# Shaping a minibinder for the RNA-binding protein KhpA

KhpA is a small bacterial RNA-binding protein. The site considered here was a mostly helical surface, with nonpolar side chains bordered by charged residues and short loops.

The target sequence: MTDQDRPDNMQQLVTEIAKALVDDPAAVVVEAQEDDESTVLRLRVAPSDVGKVIGKQGRTARSMRTILSAVSMKHHHRYTLDIIEEDRPGAE

The starting minibinder, 67 residues long: PTKADIREAIVILLADDVIGFLAHGMPEAELRRRFAQGRRELRAAGLPRSAERARKVAEFIIALRNQ

A model of the two together, with the target as the first chain:
């Protein structure tokens, strides 16, 4: 039986959670970046939805990060979440 | 409260259930029961697309623990 590589289930998990939270699910993108013994999941959403994935006092983002921590323990691989904000020209 | 506020509150509650399932050994049947309740609340709030996505999340989480 040949073991075929499959997409990272963590990318799809984060994608589905984010899509459940936002008004524009088509704008939700999750990218995986591998470093050493860890994977960073970079979540992008529409600018108007950023607050919805972060949540009040960051509660929603914290919940997602805690889920990833639980999976990391089970799989012995560190998964972290980075919520990417759109560029804001006011940084000048 | 807005629909977005209701969606956020229910999804946070479901995330807590996922944590109980993955980290603290909640039985699969209990996870399914809690997600079914959350999906009913989302539909009652006029959020059927979020309810369907919650269903998908439950199946992913259950598959993860069974691997």
């Amino acid at each position: 039986m040949t073991d075929q590589d499959r997409p990272d289930n963590m990318q799809q998990l984060v994608t589905e959670i984010a899509k459940a939270l936002v008004d524009d699910p088509a704008a939700v993108v999750v990218e995986a970046q591998e470093d050493d013994e860890s994977t960073v999941l970079r979540l992008r959403v529409a600018p108007s939805d950023v607050g919805k994935v972060i949540g009040k006092q960051g509660r929603t983002a914290r919940s997602m990060r805690t889920i990833l921590s639980a999976v990391s323990m089970k799989h012995h691989h560190r998964y972290t979440l980075d919520i990417i904000e759109e560029d804001r020209p006011g940084a000048e | 409260p807005t629909k977005a506020d209701i969606r956020e509150a229910i999804v946070i509650l479901l995330a807590d259930d996922v944590i109980g399932f993955l980290a603290h050994g909640m039985p699969e049947a209990e996870l399914r029961r809690r997600f079914a309740q959350g999906r009913r609340e989302l539909r009652a709030a006029g959020l059927p697309r979020s309810a369907e996505r919650a269903r998908k999340v439950a199946e992913f989480i259950i598959a993860l623990r069974n691997q």

The binder met the target with two helices. Helix 1 ran from target Leu21 and Asp23 past Arg59 to Ile67 and Ala70, while helix 3 lay along the target helix spanning Met10 to Ala20.

Every structure and outcome below came from a computer prediction, and none was measured. Each design applied one or two binder edits to the baseline, meaning the best design up to that point.

## Along the two binding helices

The first design combined Ile19→Met in helix 1 with Ile61→Asp in helix 3. Modeling suggested that the pair greatly loosened binding compared with the baseline. Ile19 had rested against target Thr66 and Ile67, and Ile61 against target Leu13, but the edited binder could not be placed reliably. A carboxylate beside nonpolar Leu13 may have been costly, although neither edit was tested alone.

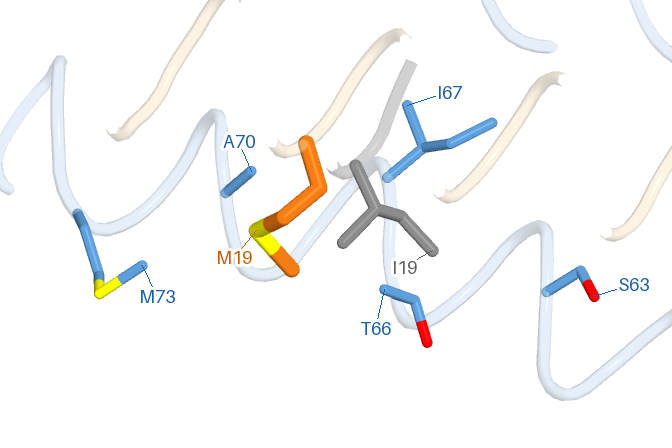
Ile19→Met near target Thr66, Ile67 and Ala70, with the old side chain in gray, the new one in orange and target residues in blue. The close-ups each come from a single predicted structure, whose polar contacts are dashed; the text counts only contacts that most of the models share.

Next came Asp16→Asn in helix 1. Here the edit kept predicted binding about steady. Neither side chain made a lasting contact with the target, which probably explains why removing the charge mattered so little. The baseline kept Asp16.

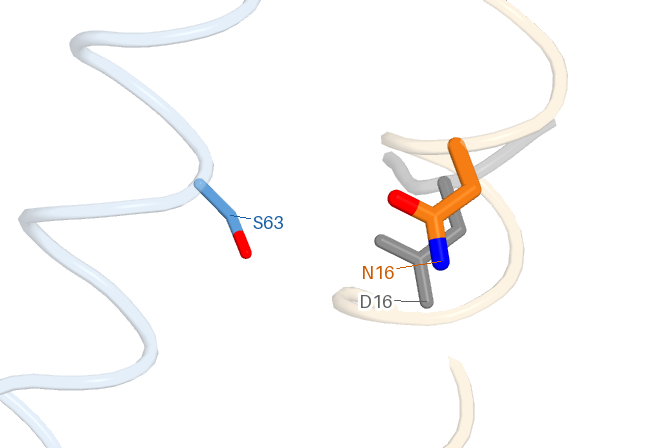
Asp16→Asn near target Ser63.

After Arg65→Glu, at the end of helix 3, computed affinity stayed near that of the baseline. The arginine had only grazed target Lys74, whereas the glutamate lay against it and formed a salt bridge. Exposed charge pairs often gain little because water already solvates both partners well, and that may have applied here. The edit was not kept.

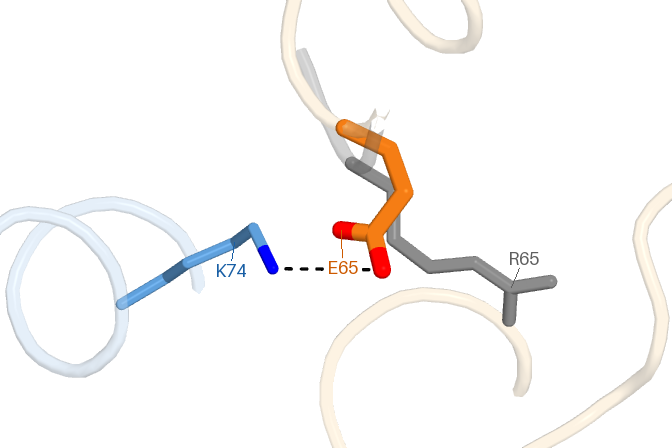
Arg65→Glu beside target Lys74.

## The face of helix 3

The Val57→His design was predicted to associate with the target far less readily than the baseline. Val57 had sat midway along helix 3, against target Glu16 and Ile17. With histidine there, no dependable arrangement of the complex emerged. A larger, more polar ring was plausibly a poor match for the space that valine had filled, and Val57 stayed.

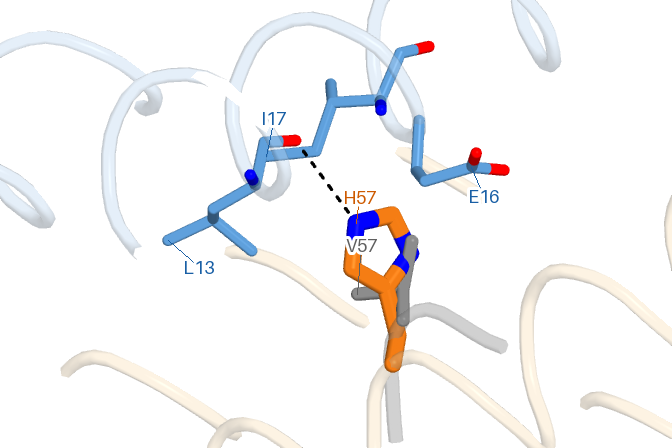
Val57→His among target Leu13, Glu16 and Ile17.

One residue earlier, modeling suggested that Lys56→Asp also loosened binding sharply. Lys56 had lain against target Glu16, and the edited binder's position was too uncertain to interpret. Replacing a long, positive side chain with a short, negative one probably gave up that contact and introduced repulsion from the glutamate. The edit was dropped.

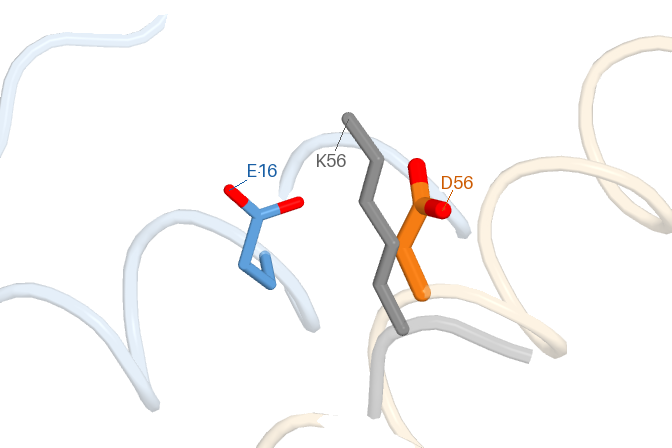
Lys56→Asp beside target Glu16.

The following design carried Arg65→Lys. Here predicted binding held roughly level. The lysine settled against target Lys74, which the arginine had only brushed, and binder Phe60 picked up a contact with target Leu13. Since arginine, glutamate and lysine all fared alike, charge at this position appeared unimportant. Arg65 remained.

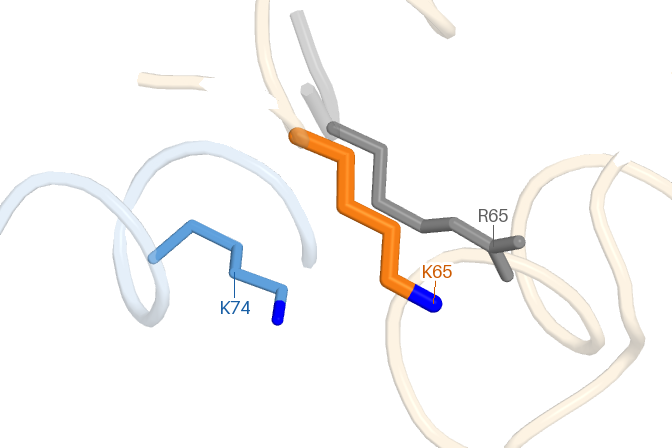
Arg65→Lys beside target Lys74.

Following Ser50→Trp together with Val57→His, expected affinity fell far below the baseline. Ser50 had hydrogen-bonded to the backbone of target Ala20, and Val57 had touched target Glu16 and Ile17. The new design gave no trustworthy complex and was set aside. Because the histidine had already been very damaging alone, the result said little about the tryptophan.

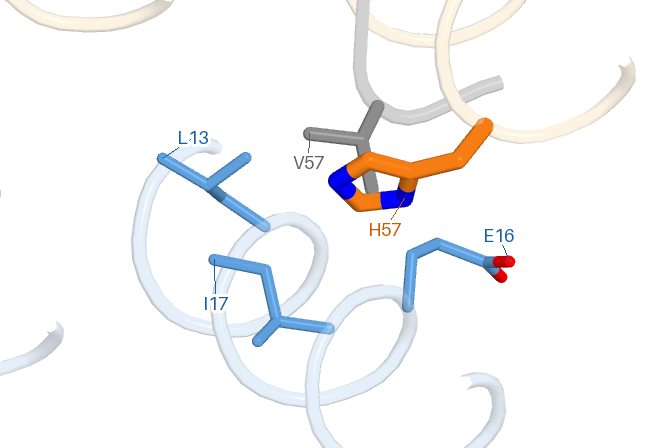
Val57→His, from the paired edit, with target Leu13, Glu16 and Ile17.

## Across the target's helices

A design with Glu8→Pro and Val18→Arg, both in helix 1, was predicted to associate much less readily than the baseline. Glu8 had hydrogen-bonded to target Thr60 and the backbone of target Lys56, while Val18 had leaned on target Ile67. No reliable placement was found for the edited binder.

Either edit could have been responsible: proline can disrupt a helix and cannot make glutamate's side-chain hydrogen bonds, and arginine brings bulk and charge to a nonpolar contact. The starting design remained the baseline.

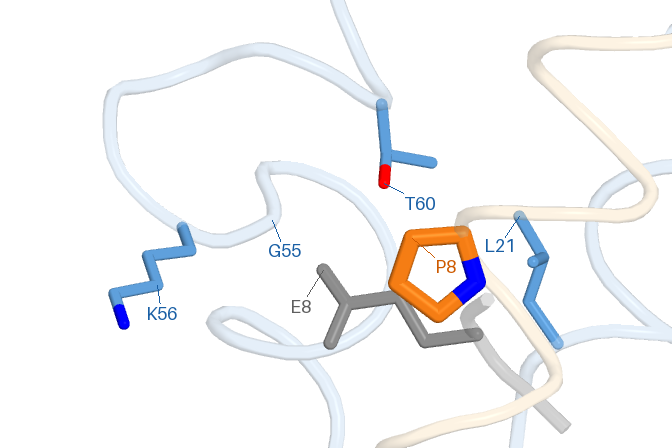
Glu8→Pro near target Gly55, Lys56 and Thr60.

The modeled complex suggested that Leu64→Ile, late in helix 3, tightened binding. Leucine had contacted target Met10. Isoleucine kept that contact and also reached target Val71 and His75, while binder Arg65 came to rest against target Lys74.

Leucine and isoleucine are the same size but branch at different carbons, so the gain probably came from a shape that better spanned the two target helices. This design became the baseline.

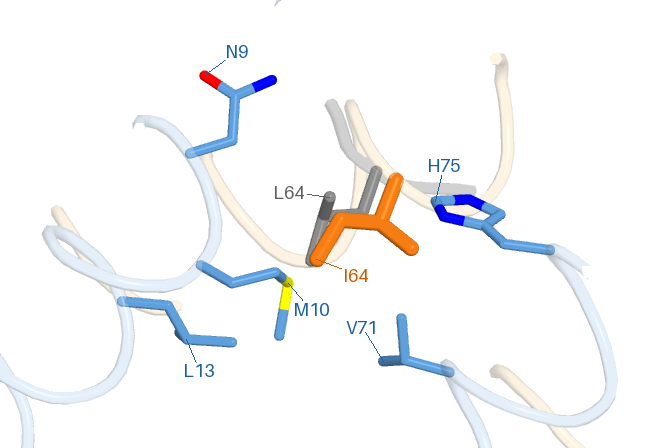
Leu64→Ile among target Met10, Val71 and His75.

Ile12→Asp and Ile19→Leu were then made together in helix 1. Here the edits raised predicted binding. Ile12 had simply lain against target Arg59, whereas aspartate added a salt bridge to it and a hydrogen bond to target Ser63. Leu19 touched target Thr66, as Ile19 had in the baseline, and binder Leu22 gained a contact with target Val71.

Matching an acidic side chain to a basic, polar patch was a plausible source of the gain, but the two edits were never separated. Both were carried forward.

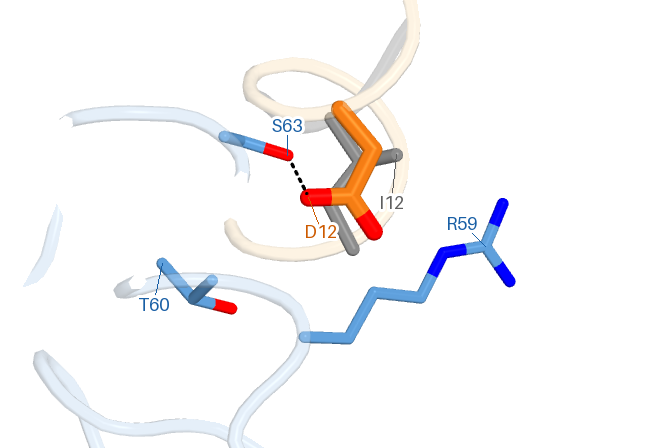
Ile12→Asp near target Arg59, Thr60 and Ser63.

With Arg53→Ser and Phe60→Leu in helix 3, computed affinity increased greatly over the baseline. Arg53 had formed a salt bridge with target Glu16 but also sat close to the positive charge of target Lys19. Serine gave up both interactions while still touching target Lys19 and Ala20. Leu60 kept phenylalanine's contacts with target Gln12 and Leu13 and added Asn9 and Glu16.

Elsewhere, binder Arg7 reached target Ala20 and drew near the like charge of target Lys52, and binder Arg49 met target Pro25. Binder Asp12 lost its hydrogen bond to target Ser63, and binder Ala15 lost touch with target Ser63 and Ile67. Smaller side chains and less repulsion from Lys19 may have let helix 3 seat better, though neither edit could be credited alone. Both joined the baseline.

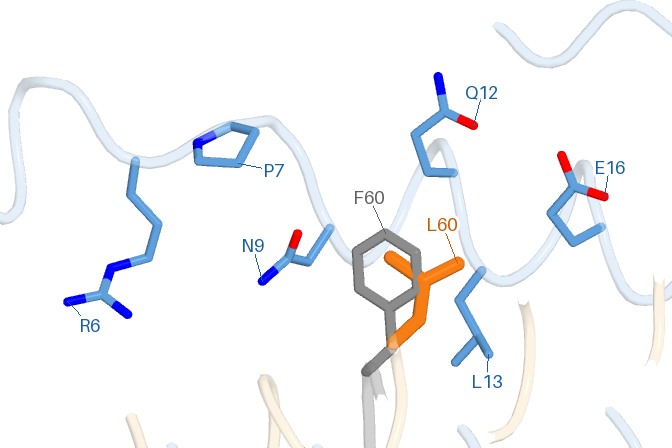
Phe60→Leu among target Asn9, Gln12, Leu13 and Glu16.

## The start of helix 1 and the target's loops

The design pairing Arg7→Lys in helix 1 with Gln67→Lys at the binder's tail was predicted to associate far less readily than the baseline. Lys7 preserved the salt bridge to target Asp23 and the backbone hydrogen bond and contact with target Leu21, but lacked arginine's contacts with target Ala20 and Val22. Gln67 had touched target Arg6 and His75, while Lys67 found no stable partner.

Binder Leu60 also lost target Glu16, and binder Ile64 lost target Asn9 and Met10, although binder Ala15 regained target Ile67. Thinner contact at both ends of the interface may explain the result. Neither edit was kept.

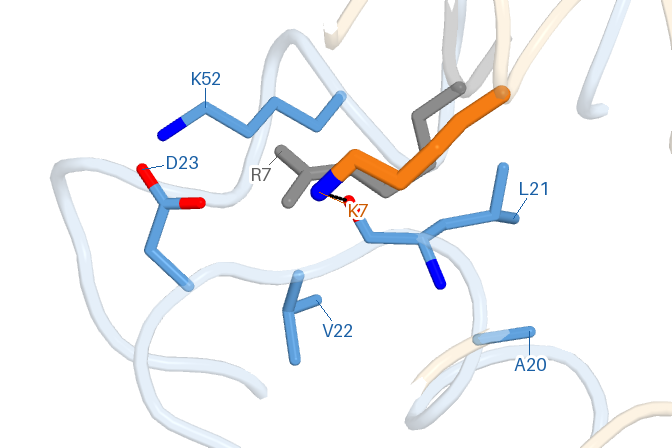
Arg7→Lys near target Ala20, Leu21, Val22 and Asp23.

The modeled complex suggested that Glu8→Tyr with Val11→Trp, both in helix 1, loosened binding greatly. Tyrosine lay against target Leu21 and Lys52, giving up glutamate's hydrogen bonds to target Thr60 and the Lys56 backbone. Tryptophan kept valine's contact with target Leu21 and added Ala20, but binder Arg7 lost its own contact with that alanine, and binder Ser53 lost target Lys19. The large rings may have crowded this region while sacrificing useful polar bonds. The baseline stood.

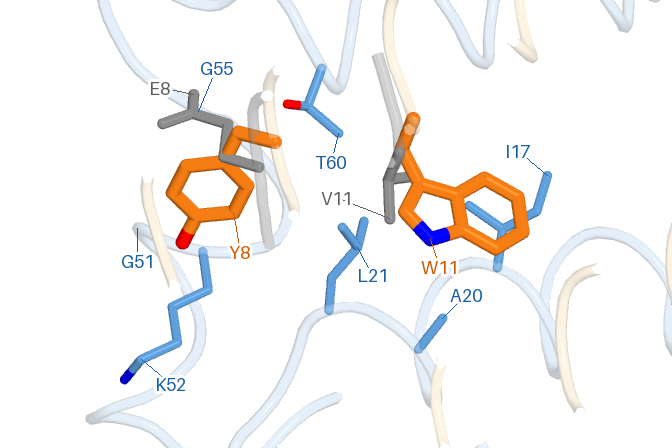
Glu8→Tyr and Val11→Trp near target Ala20, Leu21, Lys52 and Thr60.

Asp5→Trp came next, near the beginning of helix 1. Here the edit lowered predicted binding. Aspartate had formed a salt bridge with target Lys56, which tryptophan hardly reached. The ring apparently offered nothing to replace the charge pair, so Asp5 stayed.

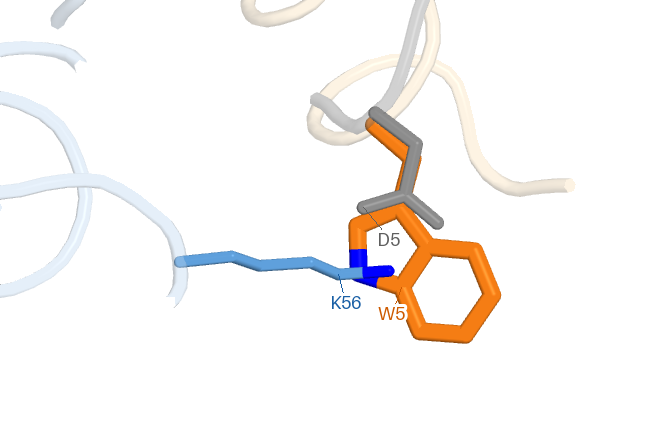
Asp5→Trp beside target Lys56.

## The target helix from Asn9 to Leu21

Following Ile61→Ser in helix 3, expected affinity increased relative to the baseline. Isoleucine had pressed against target Leu13, while serine only skimmed it. Binder Val57 now reached that leucine and binder Val11 gained target Ala20, whereas binder Leu22 and Arg65 lost target Ala70 and Lys74, respectively.

These contacts did not clearly explain the gain, though a small, uncharged residue may have given its neighbors room to settle. Ser61 entered the baseline.

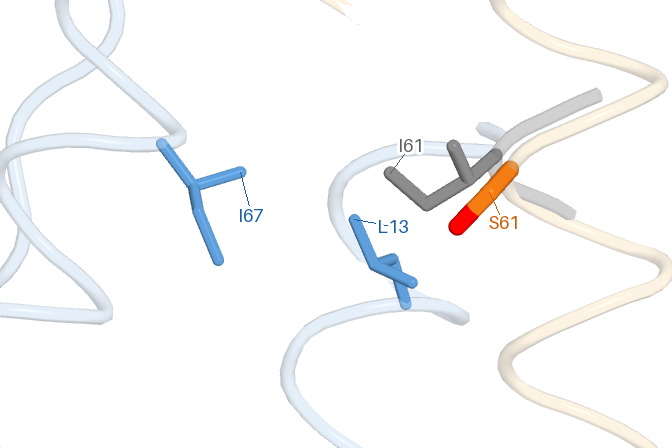
Ile61→Ser near target Leu13 and Ile67.

The design carrying Ser50→Ile and Ala63→Tyr, toward opposite ends of helix 3, was predicted to associate much less readily. Ile50 still touched target Ala20 but lacked the hydroxyl to hydrogen-bond with its backbone. Tyr63 made fuller contact with target Asn9 than alanine had.

Meanwhile, binder Asp5 lost its salt bridge to target Lys56, and binder Arg7 lost target Ala20 and Val22. Added bulk at either position may have shifted the whole binder. Both edits were discarded.

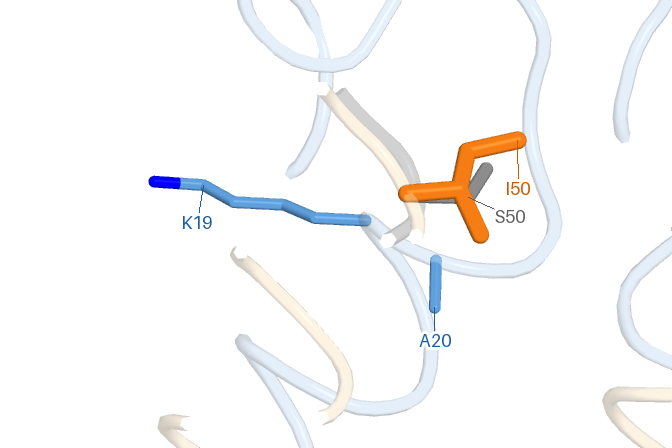
Ser50→Ile beside target Lys19 and Ala20.

The modeled complex suggested that Arg7→Lys with Leu60→Val loosened binding. Lys7 again held target Leu21 and Asp23, but lost target Ala20 and Val22, including a hydrogen bond to the Val22 backbone. Val60 retained target Gln12 and Leu13 and traded Glu16 for Asn9.

Binder Ser53 lost a hydrogen bond to target Glu16, and binder Val57 lost target Leu13, though binder Leu22 gained target Val71. The shorter reach of either new side chain could have been the cause, and the baseline was unchanged.

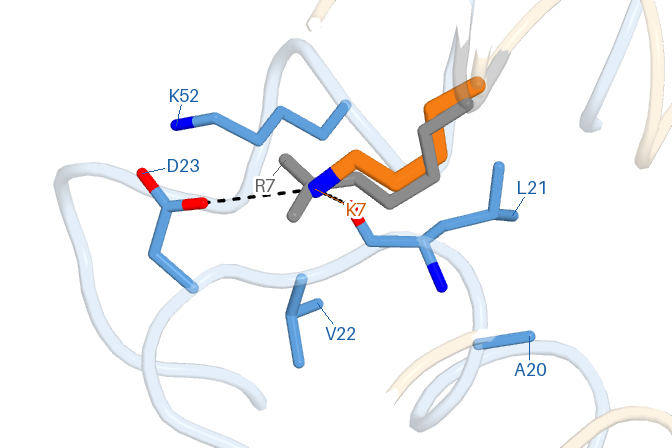
Arg7→Lys with target Ala20, Leu21, Val22, Asp23 and Lys52.

## What KhpA wanted from a binder

The best design overall carried Ile12→Asp, Ile19→Leu, Arg53→Ser, Phe60→Leu, Ile61→Ser and Leu64→Ile. Its interface was modeled with confidence, and it was predicted to bind far better than the start.

Its sequence: PTKADIREAIVDLLADDVLGFLAHGMPEAELRRRFAQGRRELRAAGLPRSAESARKVAELSIAIRNQ

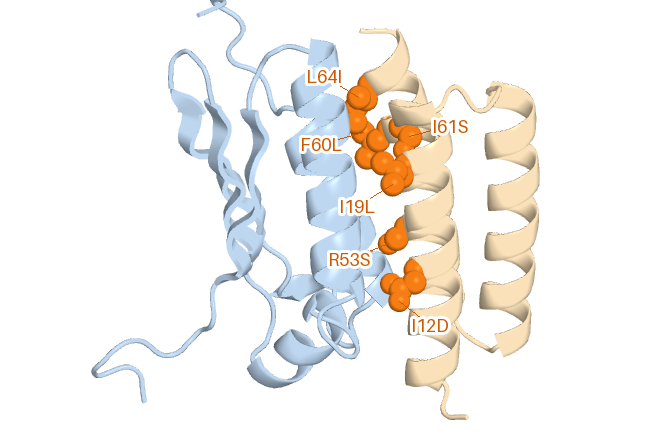
The whole final complex, with the target in pale blue, the binder in pale orange and side chains that differ from the start as orange spheres.

On helix 1, the predictions favored specific polar partners: Asp5 for target Lys56, Arg7 for target Asp23 and the adjoining backbone, and Glu8 for the backbone of target Lys56. Binder Asp12, adopted alongside Leu19, ended up hydrogen-bonded to target Thr60. Modest aliphatic side chains supplied the rest, with Val11 on target Ala20 and Leu21, and Val18 and Leu19 around target Ile67.

On helix 3, they favored nonpolar Val57, Leu60 and Ile64 around target Leu13, with Lys56 beside target Glu16. Small serines suited positions 50, 53 and 61, the first two hydrogen-bonding to the target's Ala20 backbone and Glu16, respectively. Binder positions 16 and 65 were indifferent to the edits tried.

The predictions disfavored aspartate at binder position 56, histidine at 57 and tryptophan at 5. Paired edits argued less directly against lysine at 7, proline at 8, new charges at 18 or 61, and extra bulk at 8, 11, 50 or 63. Overall, they favored compact side chains against the target's helices, with salt bridges and backbone hydrogen bonds preserved at its loops.